A protein surface that mixes exposed hydrocarbon with acidic side chains poses an awkward problem: a binder must cover the greasy parts without stranding the charges away from water. The ribosomal silencing factor RsfS presented such a site, spread across strands and their flanking loops and helices.

The target sequence: MQGKALQEFVIDKIDDLKGQDIVTIDVQGKSSITDFMIICTGTSTRHVTSIAEHVEQESRAAGLMPLGIEGKSAADWVVVDLGDVIVHVMQEESRQLYELEKLWG

The starting 76-residue minibinder: SEEEEALRRYERILEIYEENPDLEFTEEEIREIKSLSLKVYRLWIKLYKKEGKPIPKEKAERMQKLNKRYREALER

Structure prediction before any mutation:
């Protein structure tokens, strides 16, 4: 599963748990780390963790092994690396602070 | 600062792996490298955002090469 299908899969899993303000950033030609970044907002540390874990678990169940997950202990910003897509699940305060959209957009 | 020191340590570890492309890694080592690369990526964003600078292109490209190498190793 790659490209648009992977992006749609990730967005669907974020929506399953009511992740907010989902944004996809195409970083092809701007960054070599990944092809797309998907950013969403969770309303609490528990909500952020639940969204990130759901994406991770459902990706694994679909046969797409996640390359890594980081940030779960503090849970203000959790990153799930799916290779061609990196998913950022963030609390609003962290999302505004780091302004990932401006770094790559 | 503690974050700047942590970043330098993690970057140095990843550089050792980059400098030794002929090394075969265990699954445990590959997972450690991915965990470190995510930590480095997050610290880059924190540090460079504080200074208002973009992540250097060379650093981003090296990280992607390392990711591709380890993704291929995991698929074997």

All structures and binding effects described here were predicted by computation, not measured. The binder met the target mainly through its third and fourth helices. Each round edited the template, meaning the best binder so far.

Round 1 introduced p.Lys34Val/p.Arg71His. Lys34, in a binder loop, and Arg71, on helix 4, both touched target Leu67 and formed salt bridges with target Asp81 and Asp84, respectively. Predicted binding went down against the template. No reliable pose emerged, perhaps because two charge pairs vanished together.

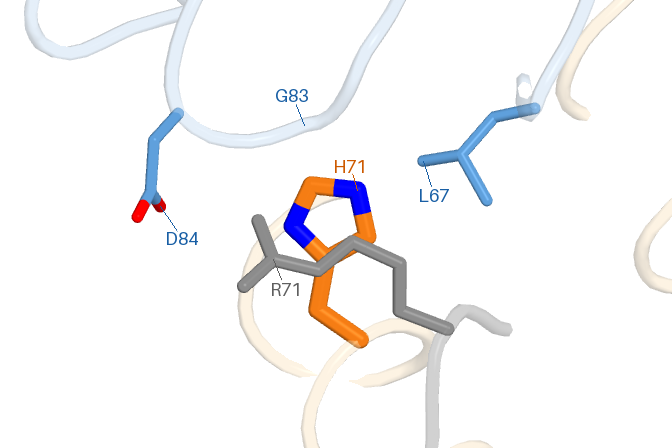
The p.Arg71His edit near target Leu67, Gly83 and Asp84, with the old side chain gray, the new one orange and target residues blue. The close-ups each come from a single predicted structure, whose polar contacts are dashed; the text counts only contacts that most of the models share.

Round 2 tried p.Tyr41Leu/p.Glu61Leu/p.Arg71Asp. On helix 3, binder Tyr41 lay against target Ile33, His88 and Trp104; on helix 4, Glu61 had no steady partner and Arg71 paired with target Asp84. The variant was flagged as probably looser than the template. Its placement was uncertain; losing the ring or facing acid with acid could have been responsible.

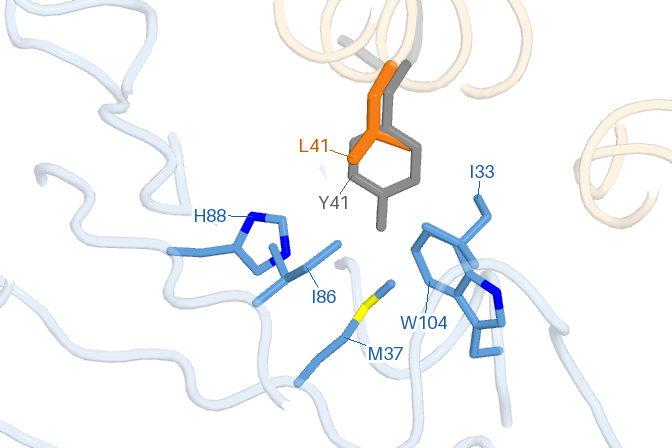
The p.Tyr41Leu edit among target Ile33, His88 and Trp104.

Round 3 brought p.Ser35Thr/p.Lys39Ile/p.Arg42Asp. The binder's loop residue Ser35 grazed target Glu70, while Lys39 and Arg42 on helix 3 rested against it, Arg42 also reaching target Trp77 and Val79. The edits pushed predicted binding downward. No dependable complex resulted, plausibly because two positive charges near Glu70 gave way to a negative one.

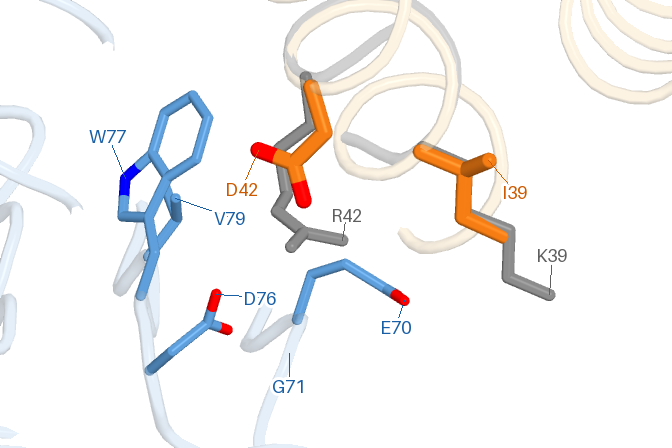
The p.Lys39Ile/p.Arg42Asp edits overlaid on the template's pose, near target Glu70, Trp77 and Val79.

Round 4 made p.Leu38Gln alone. This helix 3 leucine covered target Gly68, Ile69, Glu70 and Asp81. The edit yielded a binder expected to grip less firmly than the template. It could not be placed confidently, suggesting that this version of the interface relied on the leucine's packing.

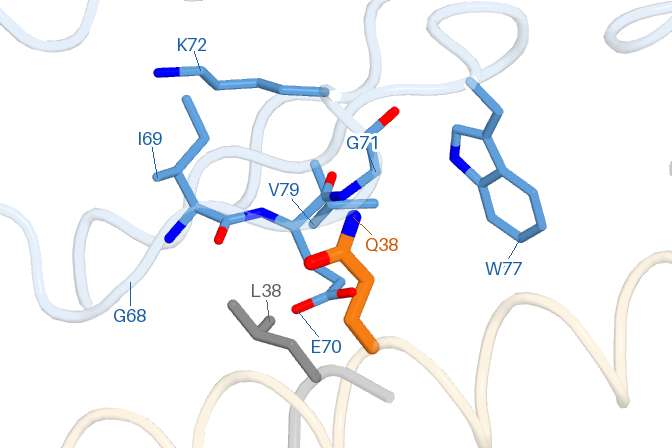
The p.Leu38Gln edit overlaid on the template's pose, beside target Gly68, Ile69 and Glu70.

Round 5 combined p.Glu2Leu/p.Arg42Lys/p.Ile45Pro. Binder Glu2, on helix 1, made no lasting contact, Arg42 lay across the target's strands, and Ile45 on helix 3 nestled among target Trp77, Tyr98, Leu100 and Leu103. Computed binding fell relative to the template. No convincing pose remained. Proline, which lacks the backbone hydrogen-bond donor a helix needs, was a likely but unisolated cause.

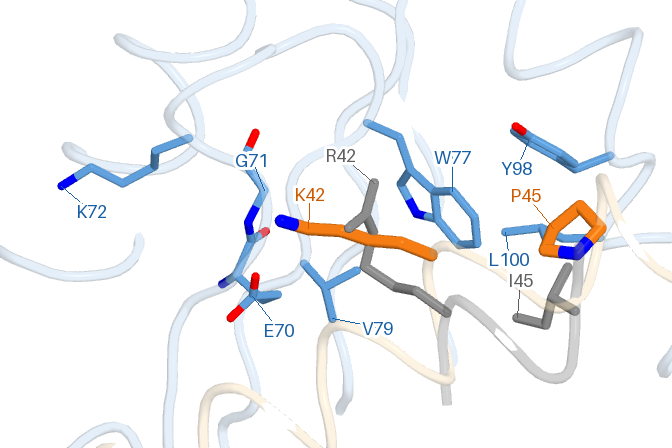
The p.Arg42Lys/p.Ile45Pro edits overlaid on the template's pose, with target Glu70, Trp77 and Tyr98.

Round 6 applied p.Lys34Tyr/p.Tyr41Asn/p.Lys49Glu. Binder Lys34 paired with target Asp81, Tyr41 met the patch around target His88, and Lys49 on helix 3 touched target Tyr98 and bridged to Glu99. The prediction was for probably looser binding than the template's. The contacts were unresolved, though lost aromatic packing and repulsion from Glu99 were both plausible.

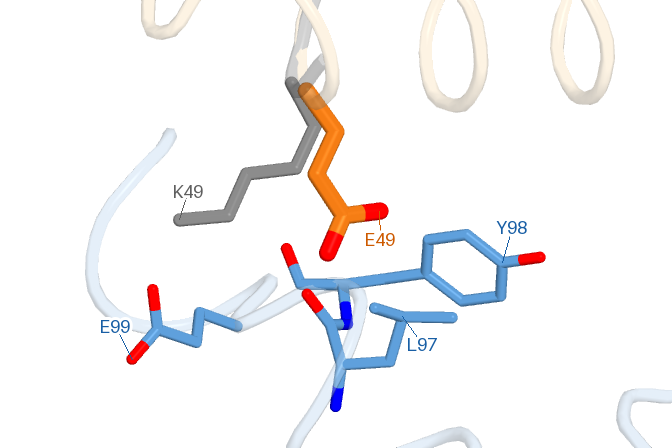
The p.Lys49Glu edit overlaid on the template's pose, by target Leu97, Tyr98 and Glu99.

Round 7 tested p.Ser35Val/p.Lys39Arg, at two binder positions touching target Glu70, the serine only faintly. Basically, modelled binding went nowhere, and the template stayed. Val35 remained peripheral while Arg39 formed a salt bridge with Glu70, so exchanging one positive side chain for another apparently added little.

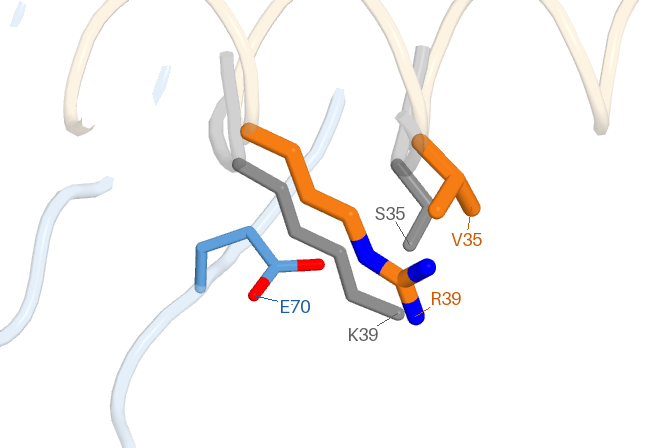
The p.Ser35Val/p.Lys39Arg edits beside target Glu70.

Round 8 placed p.Ala60Ile/p.Glu61Ser on helix 4. Binder Ala60 skimmed target Ser31, Ser32 and Ile33, while binder Glu61 had no regular contact. The result was predicted to grip about as firmly as the template and was not kept. Ile60 only brushed target Ser32, Ser61 stayed free, and binder Tyr41 lost its packing against target His88. The extra bulk seemingly found nothing to fill.

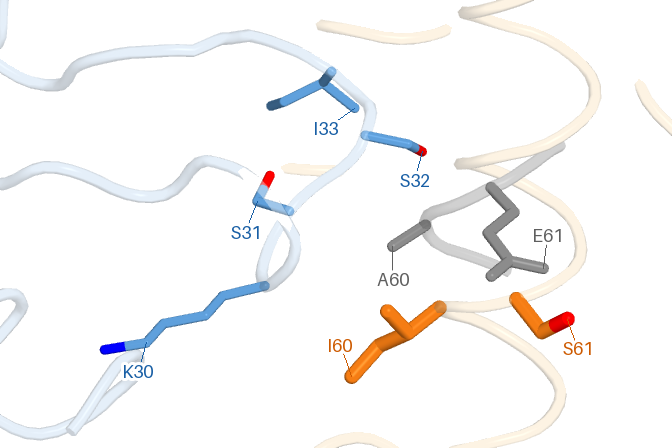
The p.Ala60Ile/p.Glu61Ser edits near target Lys30 through Ile33.

Round 9 made p.Tyr41Arg, replacing the ring that met target Ile33, His88 and Trp104. Predicted binding dropped below the template's. No trustworthy pose was found; a flexible, charged chain probably suited this largely nonpolar patch poorly.

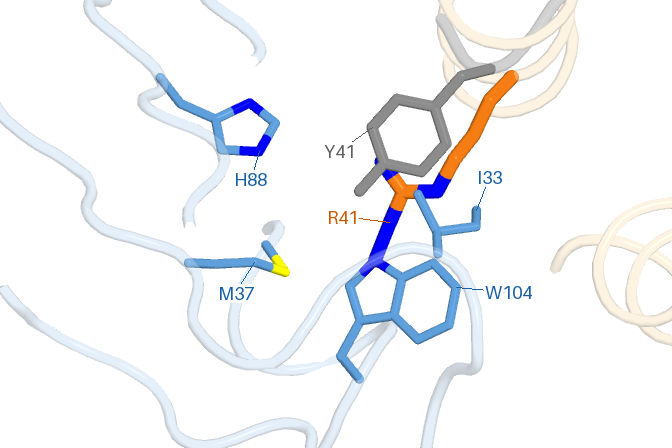
The p.Tyr41Arg edit with target Ile33, Met37, His88 and Trp104.

Round 10 tried p.Lys34Ser, shortening the lysine that touched target Leu67 and paired with Asp81. The variant was computed to be probably indistinguishable from the template, which stood. Ser34 still touched Leu67 and hydrogen-bonded to its backbone, perhaps offsetting the lost salt bridge, which thus appeared dispensable.

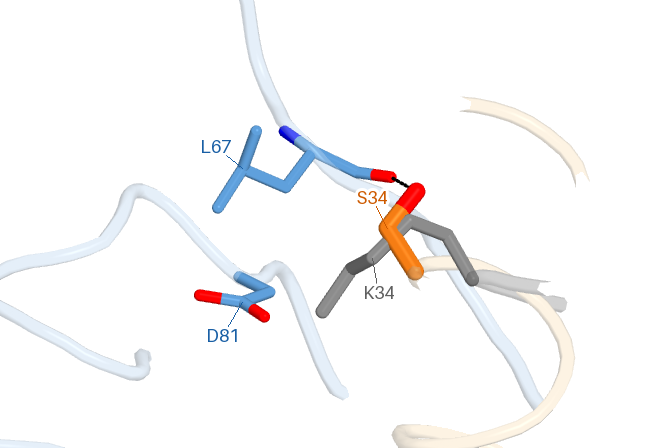
The p.Lys34Ser edit beside target Leu67 and Asp81.

Round 11 introduced p.Asn67Arg on helix 4, where the asparagine scarcely reached target Ile33. The edit pushed predicted binding sharply upward, and this design became the template. Arg67 lay against Ile33, hydrogen-bonded to the backbones of target Ile33 and Gly83, and formed a salt bridge with Asp81. Its reach and multiple donors probably let it tie two target loops to the binder. Binder Arg42 also gained a hydrogen bond to the backbone of target Trp77.

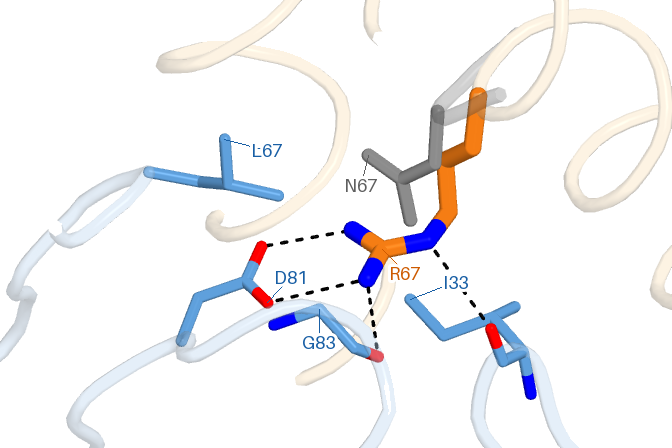
The p.Asn67Arg edit among target Ile33, Leu67, Asp81 and Gly83.

Round 12 applied p.Arg42Phe/p.Arg67Ser. Binder Arg42 contacted target Glu70, Trp77 and Val79, and binder Arg67 held the network just described. These edits yielded a binder expected to grip far less firmly than the template. It had no reliable pose. Serine was probably too short to sustain the network, although the phenylalanine's share could not be separated.

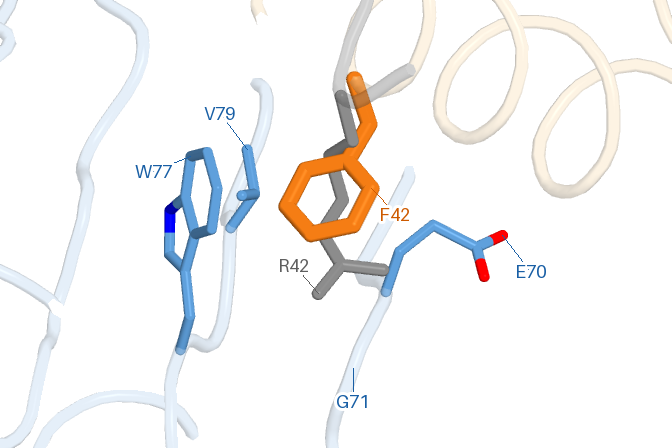
The p.Arg42Phe edit near target Glu70, Trp77 and Val79.

Round 13 made p.Lys39His, where the current template's lysine formed a salt bridge with target Glu70. Modelled binding went down against the template. His39 still touched Glu70 but lost the bridge, presumably because histidine is mostly uncharged. Binder Tyr41 also lost a hydrogen bond to target His88, and binder Ile45 its contact with target Leu103.

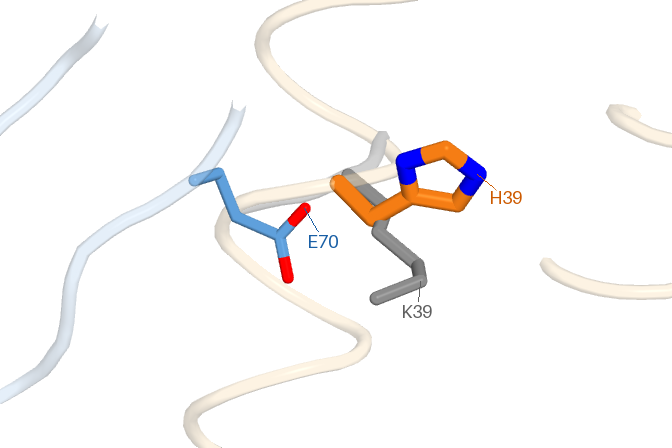
The p.Lys39His edit beside target Glu70.

Round 14 paired p.Arg42Met/p.Glu61Arg. Binder Arg42 spanned target Glu70, Trp77 and Val79 and bonded to the Trp77 backbone; binder Glu61 remained unengaged. Binding was predicted to be probably tighter than the template's, and both edits were carried forward. Met42 kept the packing without the hydrogen bond, and Arg61 found no steady partner. Methionine may have covered the patch without the cost of burying a charge, but a longer-range attraction from Arg61 was also possible.

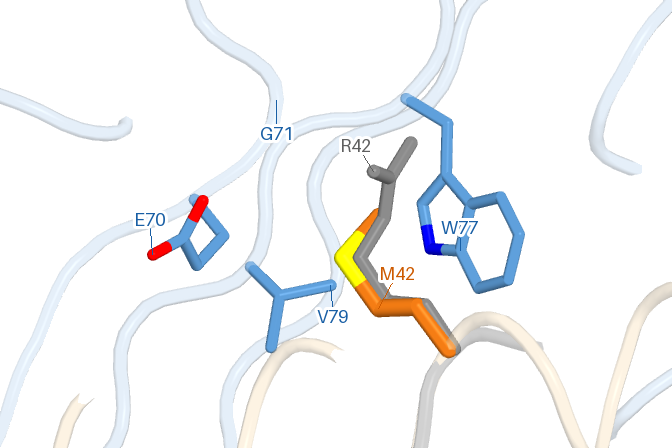
The p.Arg42Met edit with target Glu70, Trp77 and Val79.

Round 15 combined p.Leu38Gln/p.Lys57Glu/p.Gln64Arg. Binder Leu38 covered target Gly68 through Glu70, Val79 and Asp81. On helix 4, Lys57 grazed target Ser31, and Gln64 touched target Ile33 and bonded to the Ser32 backbone. Together the edits pushed computed binding upward, giving a new template. Gln38 packed less widely but hydrogen-bonded to target Asp81, and Glu57 bonded to the side chain and backbone of target Ser32. Arg64 kept the backbone bond and added salt bridges to target Asp35 and Asp84. Since p.Leu38Gln alone had fared worse earlier, the stronger helix 4 contacts may have either accommodated it or outweighed its cost.

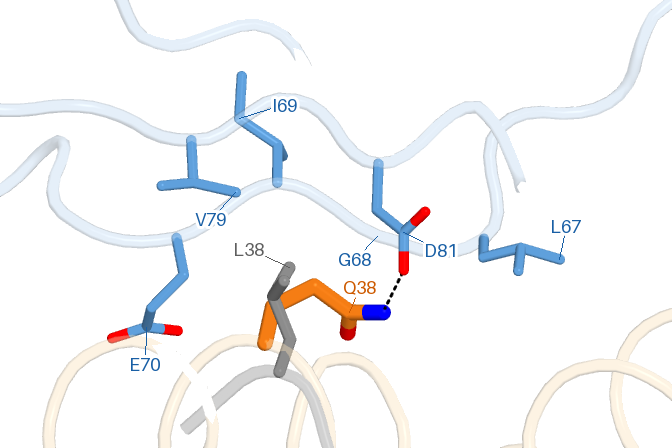
The p.Leu38Gln edit among target Gly68, Glu70, Val79 and Asp81.

Round 16 tested p.Tyr41Leu/p.Ile45Trp. Binder Tyr41 touched target Ile33, Val79 and Ile86 and hydrogen-bonded to His88, while binder Ile45 met target Trp77, Leu100 and Trp104. The pair yielded a binder predicted to grip far less firmly than the template. Leu41 retained only target Ile33. Trp45 spread onto the tyrosine's other partners, but neither it nor binder Ile55 held target Trp104. Added bulk apparently could not replace the original fit.

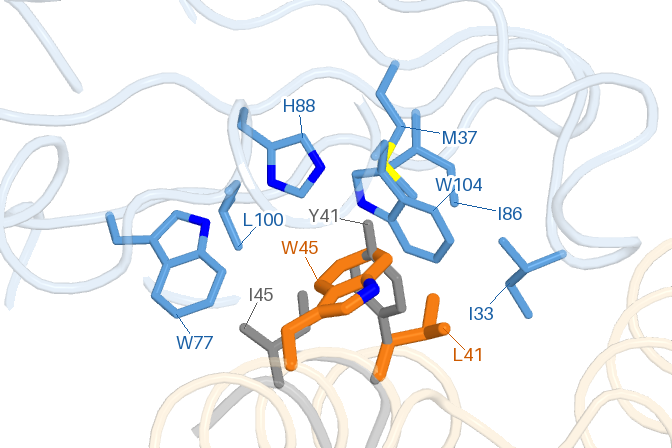
The p.Tyr41Leu/p.Ile45Trp edits among target Ile33, Trp77, His88 and Trp104.

The best design overall came from round 15 and carried p.Leu38Gln/p.Arg42Met/p.Lys57Glu/p.Glu61Arg/p.Gln64Arg/p.Asn67Arg. It was predicted to bind far better than the start, with a confidently modelled interface.

Its sequence: SEEEEALRRYERILEIYEENPDLEFTEEEIREIKSLSQKVYMLWIKLYKKEGKPIPEEKARRMRKLRKRYREALER

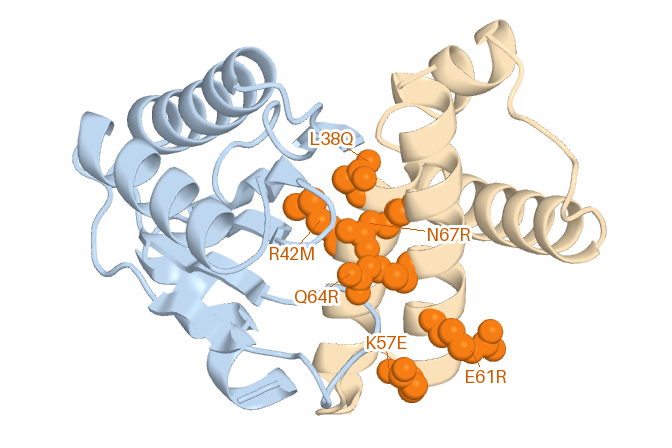
The whole final complex, with the target pale blue, the binder pale orange and side chains differing from the start as orange spheres.

The predictions favored a binder with a largely nonpolar center on helix 3: Tyr41 against target Ile33 and His88, Met42 over target Trp77 and Val79, and Ile45 beside target Leu100 and Trp104. Around it they favored long, positive side chains facing the target's acids. The clearest case was binder Arg67, which engaged target Asp81 and two loop backbones; lysine or arginine at binder position 39 likewise suited target Glu70, and binder Lys49 remained paired with target Glu99. Binder Arg64 and Glu57 added polar links around target Ser32, though they, like Met42 and Gln38, were supported only in combination.

The predictions disfavored every replacement tried for binder Tyr41, histidine at position 39, and glutamine at position 38 in the starting design. They also went against combinations that put proline in helix 3, set acids opposite target acids, or shortened binder Arg67.